Designing an antibody against a Paenibacillus Rv2525c-like protein

The target is the Rv2525c-like glycoside hydrolase-like domain-containing protein from Paenibacillus athensensis.

Target sequence, possibly a single domain: MRMAVGLDSSVNLERVIKQIVQEGYHFAGRYYCQTDHPKLLTPSEARAISAAGVYIVALWKNGYPSSSGYFTYHTGLEDAQMAYNYAKMIIGQPAATPIYFAVDYDAPLEDARGCISEYFRGIVEGIKAATERHGVQYDIGIYGSASVCETVMNQFTDITYAWLSASPGWSDSREFEKWNLKQGPGTTVSGIDIETVVSNGNGGGFKIG

Starting antibody Fv, with heavy (H:) and light (L:) chains each numbered sequentially: VH: QVQLQESGAEVMKPGASVKISCKATGYRFIAMTSEWVKQRPGHGLEWIGEIFLGSGKTYYNEKFKGKATFTADTSSNTAYMQLSSLTSEDSAVYYCARSLVVLSYWGQGTTLTVSS VL: DIELTQSPATLSVTPGDSVSLSCRASQSVSFLLHWYQQKSHESPRLLIKYYKFLESGIPSRFSGSGSGTDFTLSINSVETEDFGMYFCQQQYKAQTTFGGGTKLEIK

Co-folded model of the target and the binder:
Amino acid sequence: MRMAVGLDSSVNLERVIKQIVQEGYHFAGRYYCQTDHPKLLTPSEARAISAAGVYIVALWKNGYPSSSGYFTYHTGLEDAQMAYNYAKMIIGQPAATPIYFAVDYDAPLEDARGCISEYFRGIVEGIKAATERHGVQYDIGIYGSASVCETVMNQFTDITYAWLSASPGWSDSREFEKWNLKQGPGTTVSGIDIETVVSNGNGGGFKIG
Amino acid sequence: QVQLQESGAEVMKPGASVKISCKATGYRFIAMTSEWVKQRPGHGLEWIGEIFLGSGKTYYNEKFKGKATFTADTSSNTAYMQLSSLTSEDSAVYYCARSLVVLSYWGQGTTLTVSS
Amino acid sequence: DIELTQSPATLSVTPGDSVSLSCRASQSVSFLLHWYQQKSHESPRLLIKYYKFLESGIPSRFSGSGSGTDFTLSINSVETEDFGMYFCQQQYKAQTTFGGGTKLEIK
Repeated sequence: MRMAVGLDSSVNLERVIKQIVQEGYHFAGRYYCQTDHPKLLTPSEARAISAAGVYIVALWKNGYPSSSGYFTYHTGLEDAQMAYNYAKMIIGQPAATPIYFAVDYDAPLEDARGCISEYFRGIVEGIKAATERHGVQYDIGIYGSASVCETVMNQFTDITYAWLSASPGWSDSREFEKWNLKQGPGTTVSGIDIETVVSNGNGGGFKIG
Repeated sequence: QVQLQESGAEVMKPGASVKISCKATGYRFIAMTSEWVKQRPGHGLEWIGEIFLGSGKTYYNEKFKGKATFTADTSSNTAYMQLSSLTSEDSAVYYCARSLVVLSYWGQGTTLTVSS
Repeated sequence: DIELTQSPATLSVTPGDSVSLSCRASQSVSFLLHWYQQKSHESPRLLIKYYKFLESGIPSRFSGSGSGTDFTLSINSVETEDFGMYFCQQQYKAQTTFGGGTKLEIK
């Protein structure tokens, strides 16, 4: 398996994309969300990243997916539809590429089997409904601990991409081998804080244009 | 949190064109659509189509293709619908609505009367 | 196009009665059905999304149920402010459609 190195960023990369390429990053994880938040991937930025030969990996992270209260079936339905609409109608994300959905805390197994599974049931159904409505298919990924990714992917065959968080202090004794992306240590590029990311060669990156 | 103000009532002759505006104030959501709905007296609601405000991409009900044209001015947070080649069948109340996933926010309606 | 048939067309009730309004789809719309209220001389207002989830600020006397092709809006103990038109909407197909409406009136 050949590993590829990329990054994820909560900051617009347009002005630093040349340095990102010079430092050997092949893909950039960027955010979708419902508001004009500084982390939001913009169409202009997506064009600049793609023109530089760097792939984009889309991560939906809206509100605070950092505690059990966020995760409900209803929220999953709405997150799926909003992420789909942004991907297709705003960014132009190509078919058959994933949108990752974030579980941004060290969730216990009861949450993974409970509220988080209900949320991803909503995601799966919401993406299917949006596909029926608009005709473009996107794959579904999950970002989180190895335990959460394994638990949810075992429940839903429609979830085919895993992005492992490397957050300090998260406990995970399982050996989970089905990851596509794995978050590494933080560093900077031209004064912008980023997290490094390793791909197994199939992280689901895309280009537009 | 989002309020929609439509332009005022219009009285038009057959064959003319009219442009209805819908200005939003309050919270701004980047992925929000502007939707348009027709309601004739004694009839239900009829979806005309939508425009994605962030990209300008449009979707039209097949019945209204060639009749309705959507535009938007993102700097003023205003959406527009132009109706062309007006006939008496176009006499209706026209609502704008804004949506992230469902039609949560509605304008007050614009009454259009087309008479010879 | 997916046709939504609402019944009854008119429902005459006394305040305090409990009522059910029907919306039937010509084909499955899964759970992508929403309910709107329109009072006289007002714009439509979203009541229920995804057939059963109340919109914020909607009184708990409203509820929704059903699935697939058959959906019901229920009002437990109708209040005078509830009179008006009720519309269902499907969002399953790109060409969204509304039902013909049910008028809830005092009598």

All structures here, and the effect of every substitution, are computed predictions rather than measurements.

1. What does H:I30F/H:F52R do to the starting design? It is predicted to be damaging. The variant adds an aromatic ring to CDR-H1 and trades one in CDR-H2 for a positive charge. Neither antibody is placed reliably on the target, so contacts cannot explain the result, and the start remains the working design.

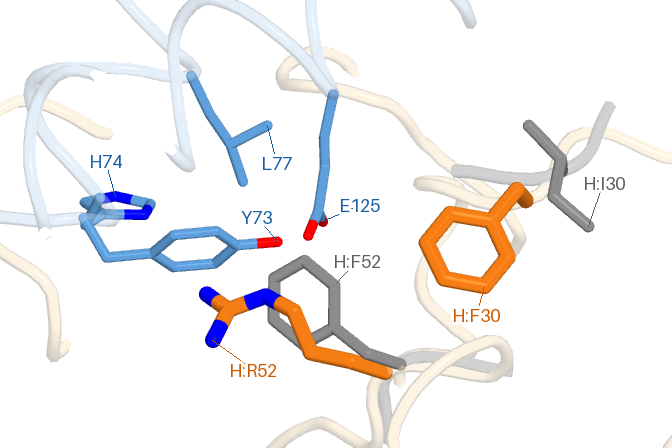
H:I30F/H:F52R with the old binder laid onto the new pose, showing old side chains in gray, new ones in orange, and target Tyr73, His74, Leu77 and Glu125 in blue. Throughout, dashed lines are the polar contacts of just the one model drawn; a bond that most other predictions lack is treated as absent in the text.

2. How does H:I30H/L:F31W/L:K93W compare? It scores below the working design. With histidine in CDR-H1 and bulky tryptophans in CDR-L1 and CDR-L3, the antibody's position on the target is still uncertain.

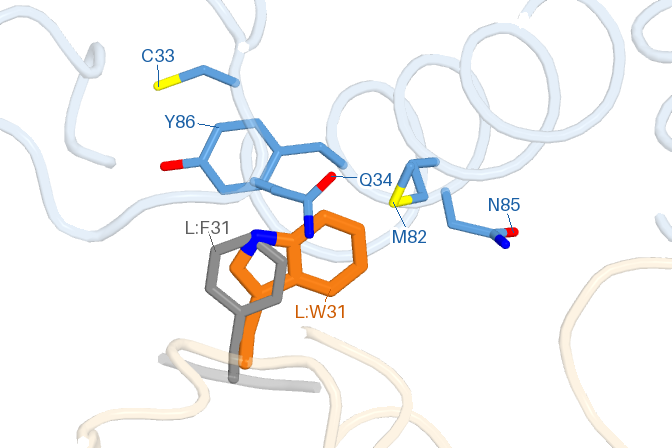
L:F31W near target Cys33, Gln34, Met82, Asn85 and Tyr86, with the old binder laid onto the new pose.

3. What about H:F52H alone? This variant is predicted to bind worse. The CDR-H2 ring becomes smaller and more polar, which may indicate a preference for phenylalanine, though there are no dependable contacts to check.

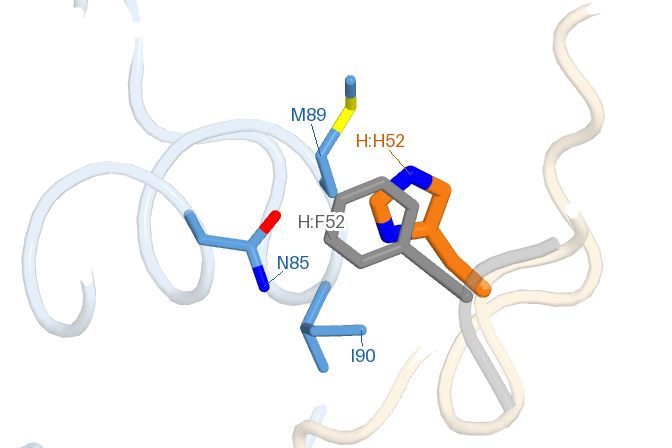
H:F52H beside target Asn85, Met89 and Ile90.

4. Does H:F52M/L:Y50A change the picture? The pair is predicted to be damaging. CDR-H2 and CDR-L2 each lose an aromatic ring, and no clear binding mode emerges to show which loss matters.

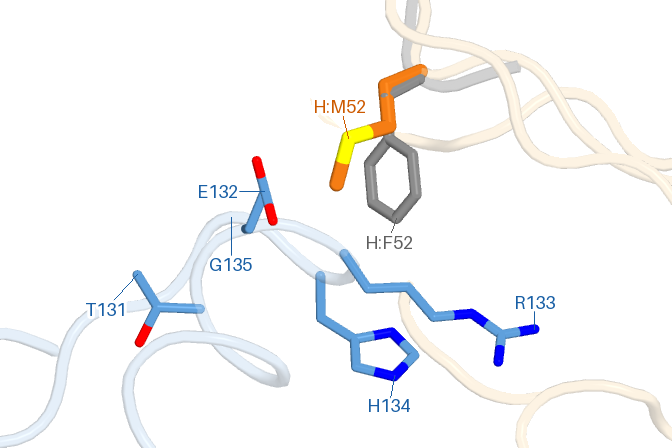
H:F52M near target Thr131, Glu132, Arg133, His134 and Gly135, with the old binder superposed on the new pose.

5. What comes of H:S55L/H:K57L/L:Q91E? It scores below the working design. CDR-H2 becomes more hydrophobic and CDR-L3 gains a negative charge, but the docking is too uncertain to interpret.

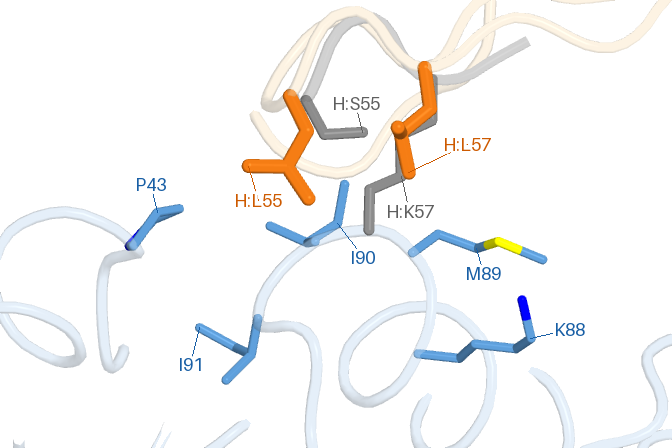
H:S55L/H:K57L with target Pro43, Lys88, Met89, Ile90 and Ile91.

6. How does H:S55N fare? It is predicted to bind worse. Asparagine keeps this CDR-H2 position polar while adding bulk, and without a trustworthy pose the cause stays open.

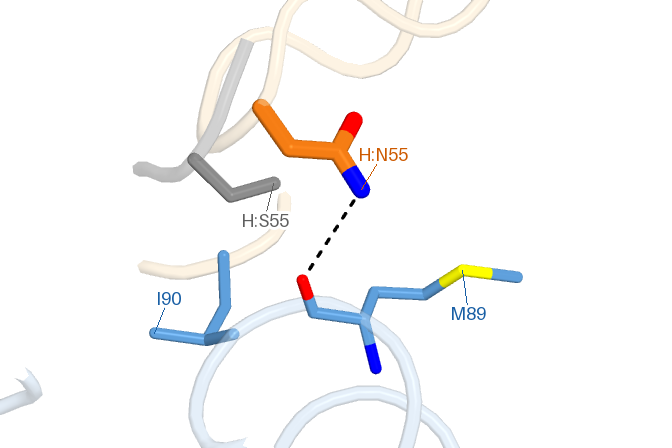
H:S55N beside target Met89 and Ile90.

7. What happens with H:I30Y? It is predicted to be highly advantageous and becomes the working design. The antibody now has a defined pose, in which H:Tyr30 of CDR-H1 rests against target Asp36, Leu40, Pro43 and Tyr86. A large ring with a polar tip plausibly suits this patch, which is mostly hydrophobic but includes an acid. Phenylalanine and histidine appeared here only alongside other substitutions, so the hydroxyl's own contribution is unknown.

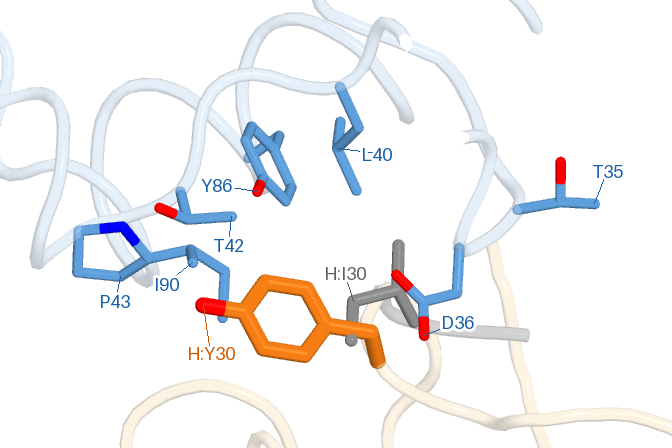
H:I30Y among target Thr35, Asp36, Leu40, Thr42, Pro43, Tyr86 and Ile90.

8. What does H:F52M do in this new background? It is predicted to destabilize the complex severely. H:Phe52 lies against target Asn85, Met89 and Ile90, whereas the methionine variant has no reliable placement. Both side chains are hydrophobic, so this stretch of helix probably favors the flat, rigid shape of the ring.

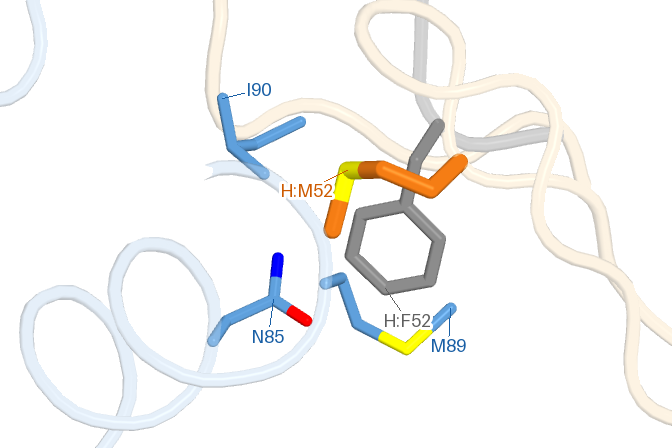
H:F52M beside target Asn85, Met89 and Ile90.

9. Where does H:L100M/L:Y50L/L:K93N land? It scores far below the working design, and its pose is uncertain. Before the change, H:Leu100 in CDR-H3 contacts target Gln34 and Met82, while L:Tyr50 covers target His74, Leu77 and Glu78 and hydrogen bonds to Gln81. L:Lys93 makes a salt bridge with target Glu132 and a backbone hydrogen bond to Arg133. Losing the ring, its hydroxyl or the positive charge could each be costly, but the variant cannot separate them.

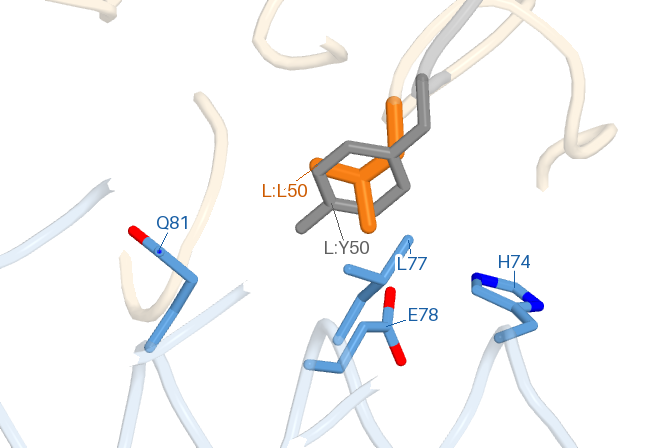
L:Y50L with target His74, Leu77, Glu78 and Gln81.

10. Does H:R28Y make a difference? Yes, it is predicted to bind worse. Either residue at this CDR-H1 position only grazes target Asp36, but nearby H:Tyr30 loses its contact with target Pro43. That shift, or the removal of a positive charge near an aspartate, may account for the drop.

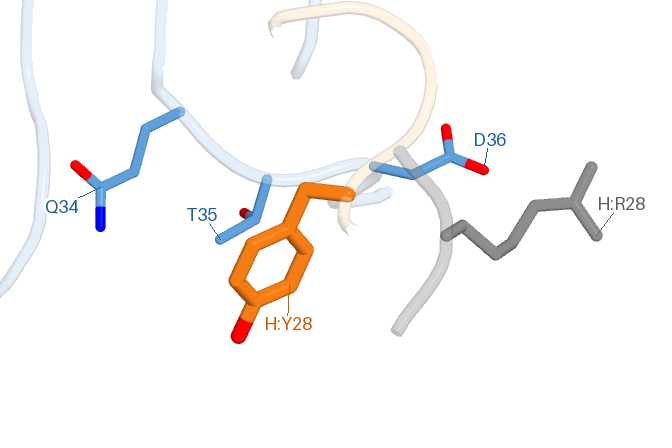
H:R28Y near target Gln34, Thr35 and Asp36.

11. What is the effect of H:Y59Q/L:Y50V? It is predicted to be very damaging, leaving no dependable pose. In the working design, H:Tyr59 of CDR-H2 leans on target Met89, and L:Tyr50 lies along the target helix from His74 to Gln81. Neither glutamine nor valine offers such a broad face, although either substitution could be responsible.

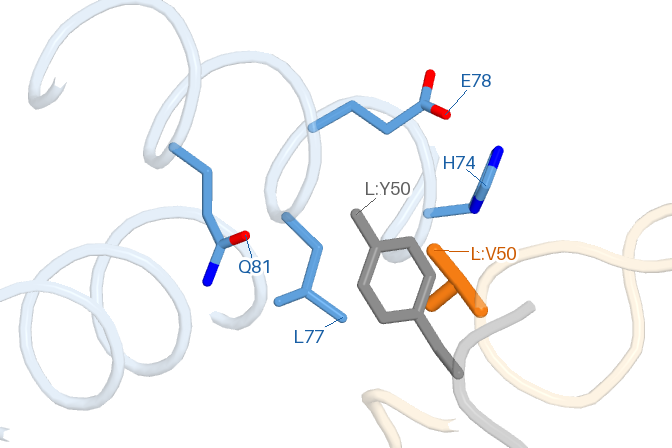
L:Y50V with target His74, Leu77, Glu78 and Gln81.

12. How about a framework substitution, L:K49N? It is predicted to bind far worse. L:Lys49 touches target His74 and forms a salt bridge with Glu78. The shorter, neutral asparagine hydrogen bonds to His74 but gives up the salt bridge, and neighboring L:Tyr50 loses its contact with target Glu78 and its hydrogen bond to Gln81. The lysine seems to provide both a matching charge and support for CDR-L2.

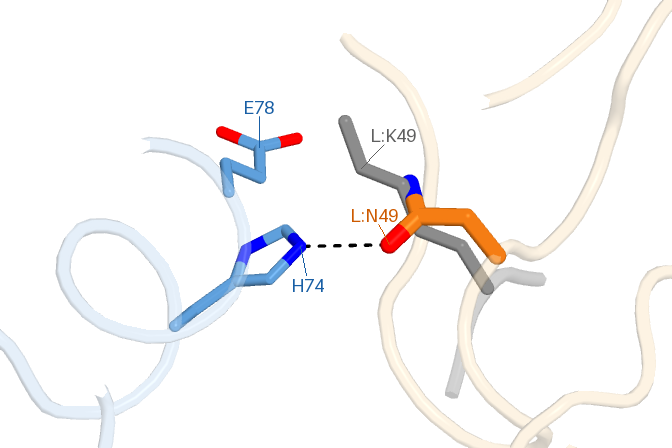
L:K49N beside target His74 and Glu78.

13. What follows from H:Y30L/H:G54Q? The variant scores far below the working design and cannot be docked with confidence. Leucine may fail to replace the contacts of H:Tyr30 with target Asp36, Leu40, Pro43 and Tyr86. Alternatively, since H:Gly54 just brushes target Ile90, glutamine there may crowd the interface or strain CDR-H2.

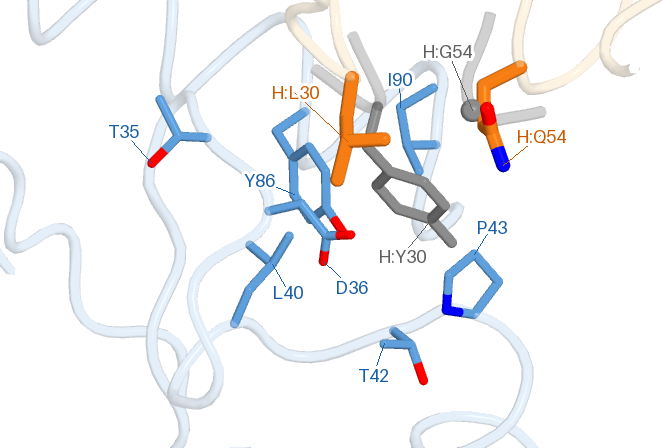
H:Y30L/H:G54Q among target Thr35, Asp36, Leu40, Thr42, Pro43, Tyr86 and Ile90.

14. How does the complex respond to H:Y59D/L:F31L? The pair is predicted to destabilize it greatly, and the pose becomes unreliable. Aspartate puts a charge where H:Tyr59 meets the hydrophobic target Met89, while leucine replaces the L:Phe31 ring that touches target Leu77, Glu125 and Ala129. Both variants lacking H:Tyr59 fare badly, which suggests that it matters, though neither isolates it.

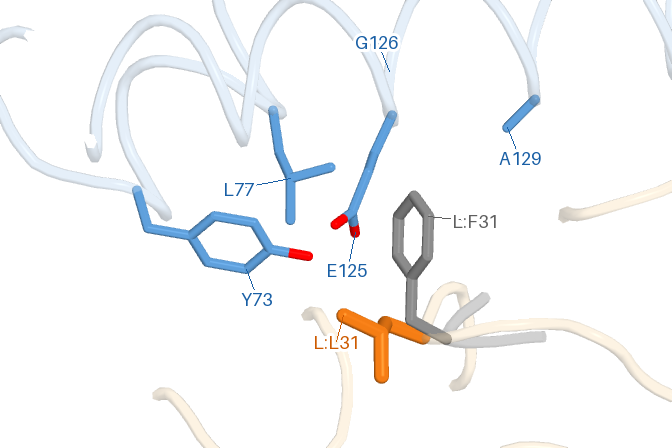
L:F31L near target Tyr73, Leu77, Glu125, Gly126 and Ala129.

15. What does H:A31G/H:F52I/L:Y50R bring? It is predicted to bind much worse, with no settled position on the target. Glycine removes the methyl group of H:Ala31, a residue that sits against target Tyr86. The rings of H:Phe52 and L:Tyr50 also disappear from the target helix, so lost packing is a likely cause, in line with earlier variants at those two positions.

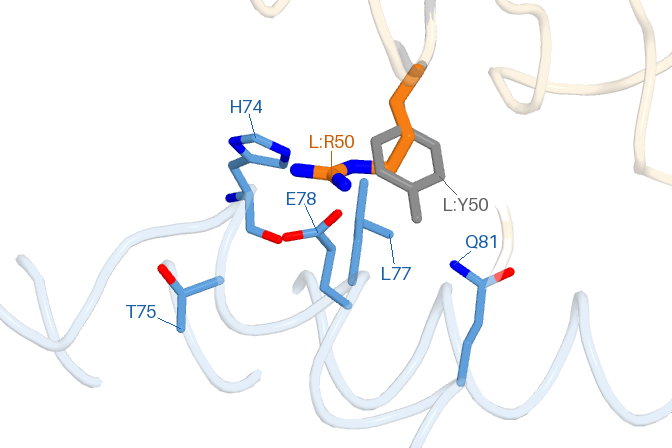
L:Y50R near target His74, Thr75, Leu77, Glu78 and Gln81, with the variant laid onto the earlier design's pose.

16. How does H:K57I/L:L32M compare? It is predicted to stabilize the complex, and both substitutions join the working design. H:Lys57 hardly reaches target Lys88 and Met89, whereas isoleucine settles against Met89 and removes a possible repulsion between lysines. In CDR-L1, the longer L:Met32 keeps leucine's contact with target Ala129 and adds Gln81. Elsewhere, H:Glu50 gains a salt bridge with target Arg133, while L:Tyr50 loses its hydrogen bond to Gln81. The gains apparently outweigh that loss, but neither substitution can take sole credit.

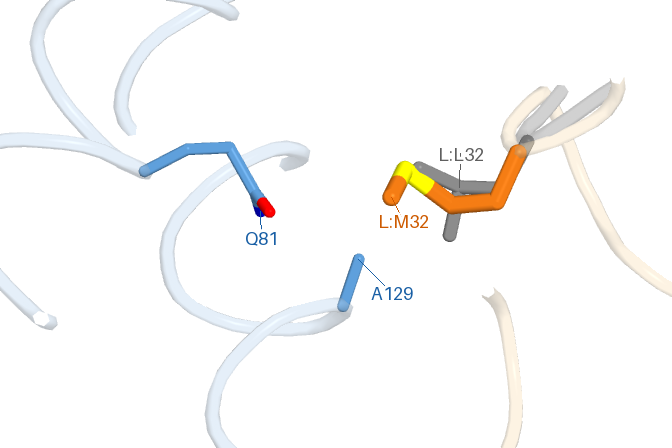
L:L32M beside target Gln81 and Ala129.

17. What happens with H:Y30T/L:F31V/L:A94Y? It scores above the working design, and all three substitutions are kept. H:Tyr30, by now resting on target Leu40, Pro43, Tyr86 and Ile90, gives way to a threonine that hydrogen bonds to target Asp36 through both backbone and side chain. L:Val31 retains target Leu77 and Glu125 but releases Ala129, which L:Tyr92 picks up. L:Tyr94, like the alanine before it, only skims target Arg133. Meanwhile, H:Phe29 loses contact with target Gln34, and the hydrogen bonds from H:Leu100 to target Asn85 and from L:Thr96 to target Arg133 disappear. The bonds to Asp36 may offset these losses, though the three substitutions cannot be judged separately.

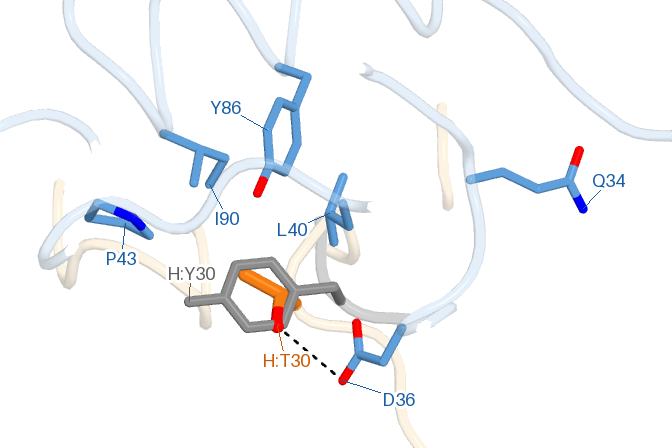
H:Y30T among target Gln34, Asp36, Leu40, Pro43, Tyr86 and Ile90.

The best design overall is variant 17, which carries H:I30T/H:K57I/L:F31V/L:L32M/L:A94Y. It has a confidently modelled interface and is predicted to bind far better than the start.

Its sequence: VH: QVQLQESGAEVMKPGASVKISCKATGYRFTAMTSEWVKQRPGHGLEWIGEIFLGSGITYYNEKFKGKATFTADTSSNTAYMQLSSLTSEDSAVYYCARSLVVLSYWGQGTTLTVSS VL: DIELTQSPATLSVTPGDSVSLSCRASQSVSVMLHWYQQKSHESPRLLIKYYKFLESGIPSRFSGSGSGTDFTLSINSVETEDFGMYFCQQQYKYQTTFGGGTKLEIK

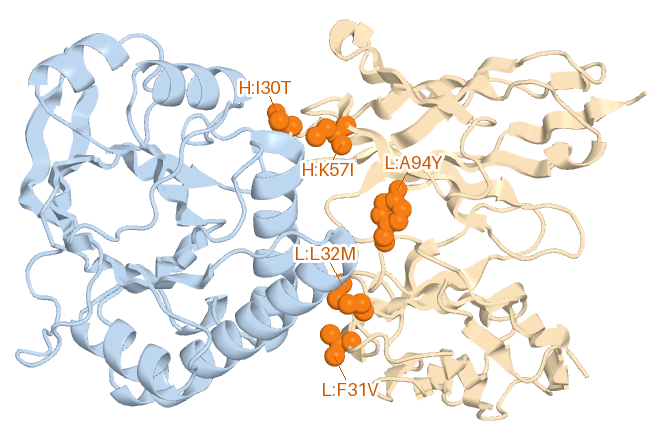
The whole final complex, with the target in pale blue, the binder in pale orange, and side chains that differ from the start as orange spheres.

So what does this target want from a binder? The predictions favor aromatic and hydrophobic side chains along its helix from Tyr73 to Ile90. At one end, H:Phe52, H:Ile57 and H:Tyr59 gather around target Met89, with the clearest evidence for the phenylalanine. In the middle, H:Leu100, H:Val101 and L:Met32 between them cover target Gln81 and Met82. At the other end, L:Tyr50 meets target Leu77 and Glu78, and L:Phe53 meets Tyr73 and His74.

Around this packing, the predictions favor complementary charges: L:Lys49 with target Glu78, L:Lys93 with target Glu132, and H:Glu50 with target Arg133, although only the first is probed alone. At heavy-chain position 30, the favored designs carry either tyrosine, which packs around target Leu40 and Tyr86, or threonine, which hydrogen bonds to Asp36.

The changes to avoid, on these predictions, are replacing H:Phe52 and trading away the positive charge of L:Lys49 or H:Arg28. Removing the ring of L:Tyr50 or H:Tyr59 also looks risky, though that evidence comes only from combined substitutions.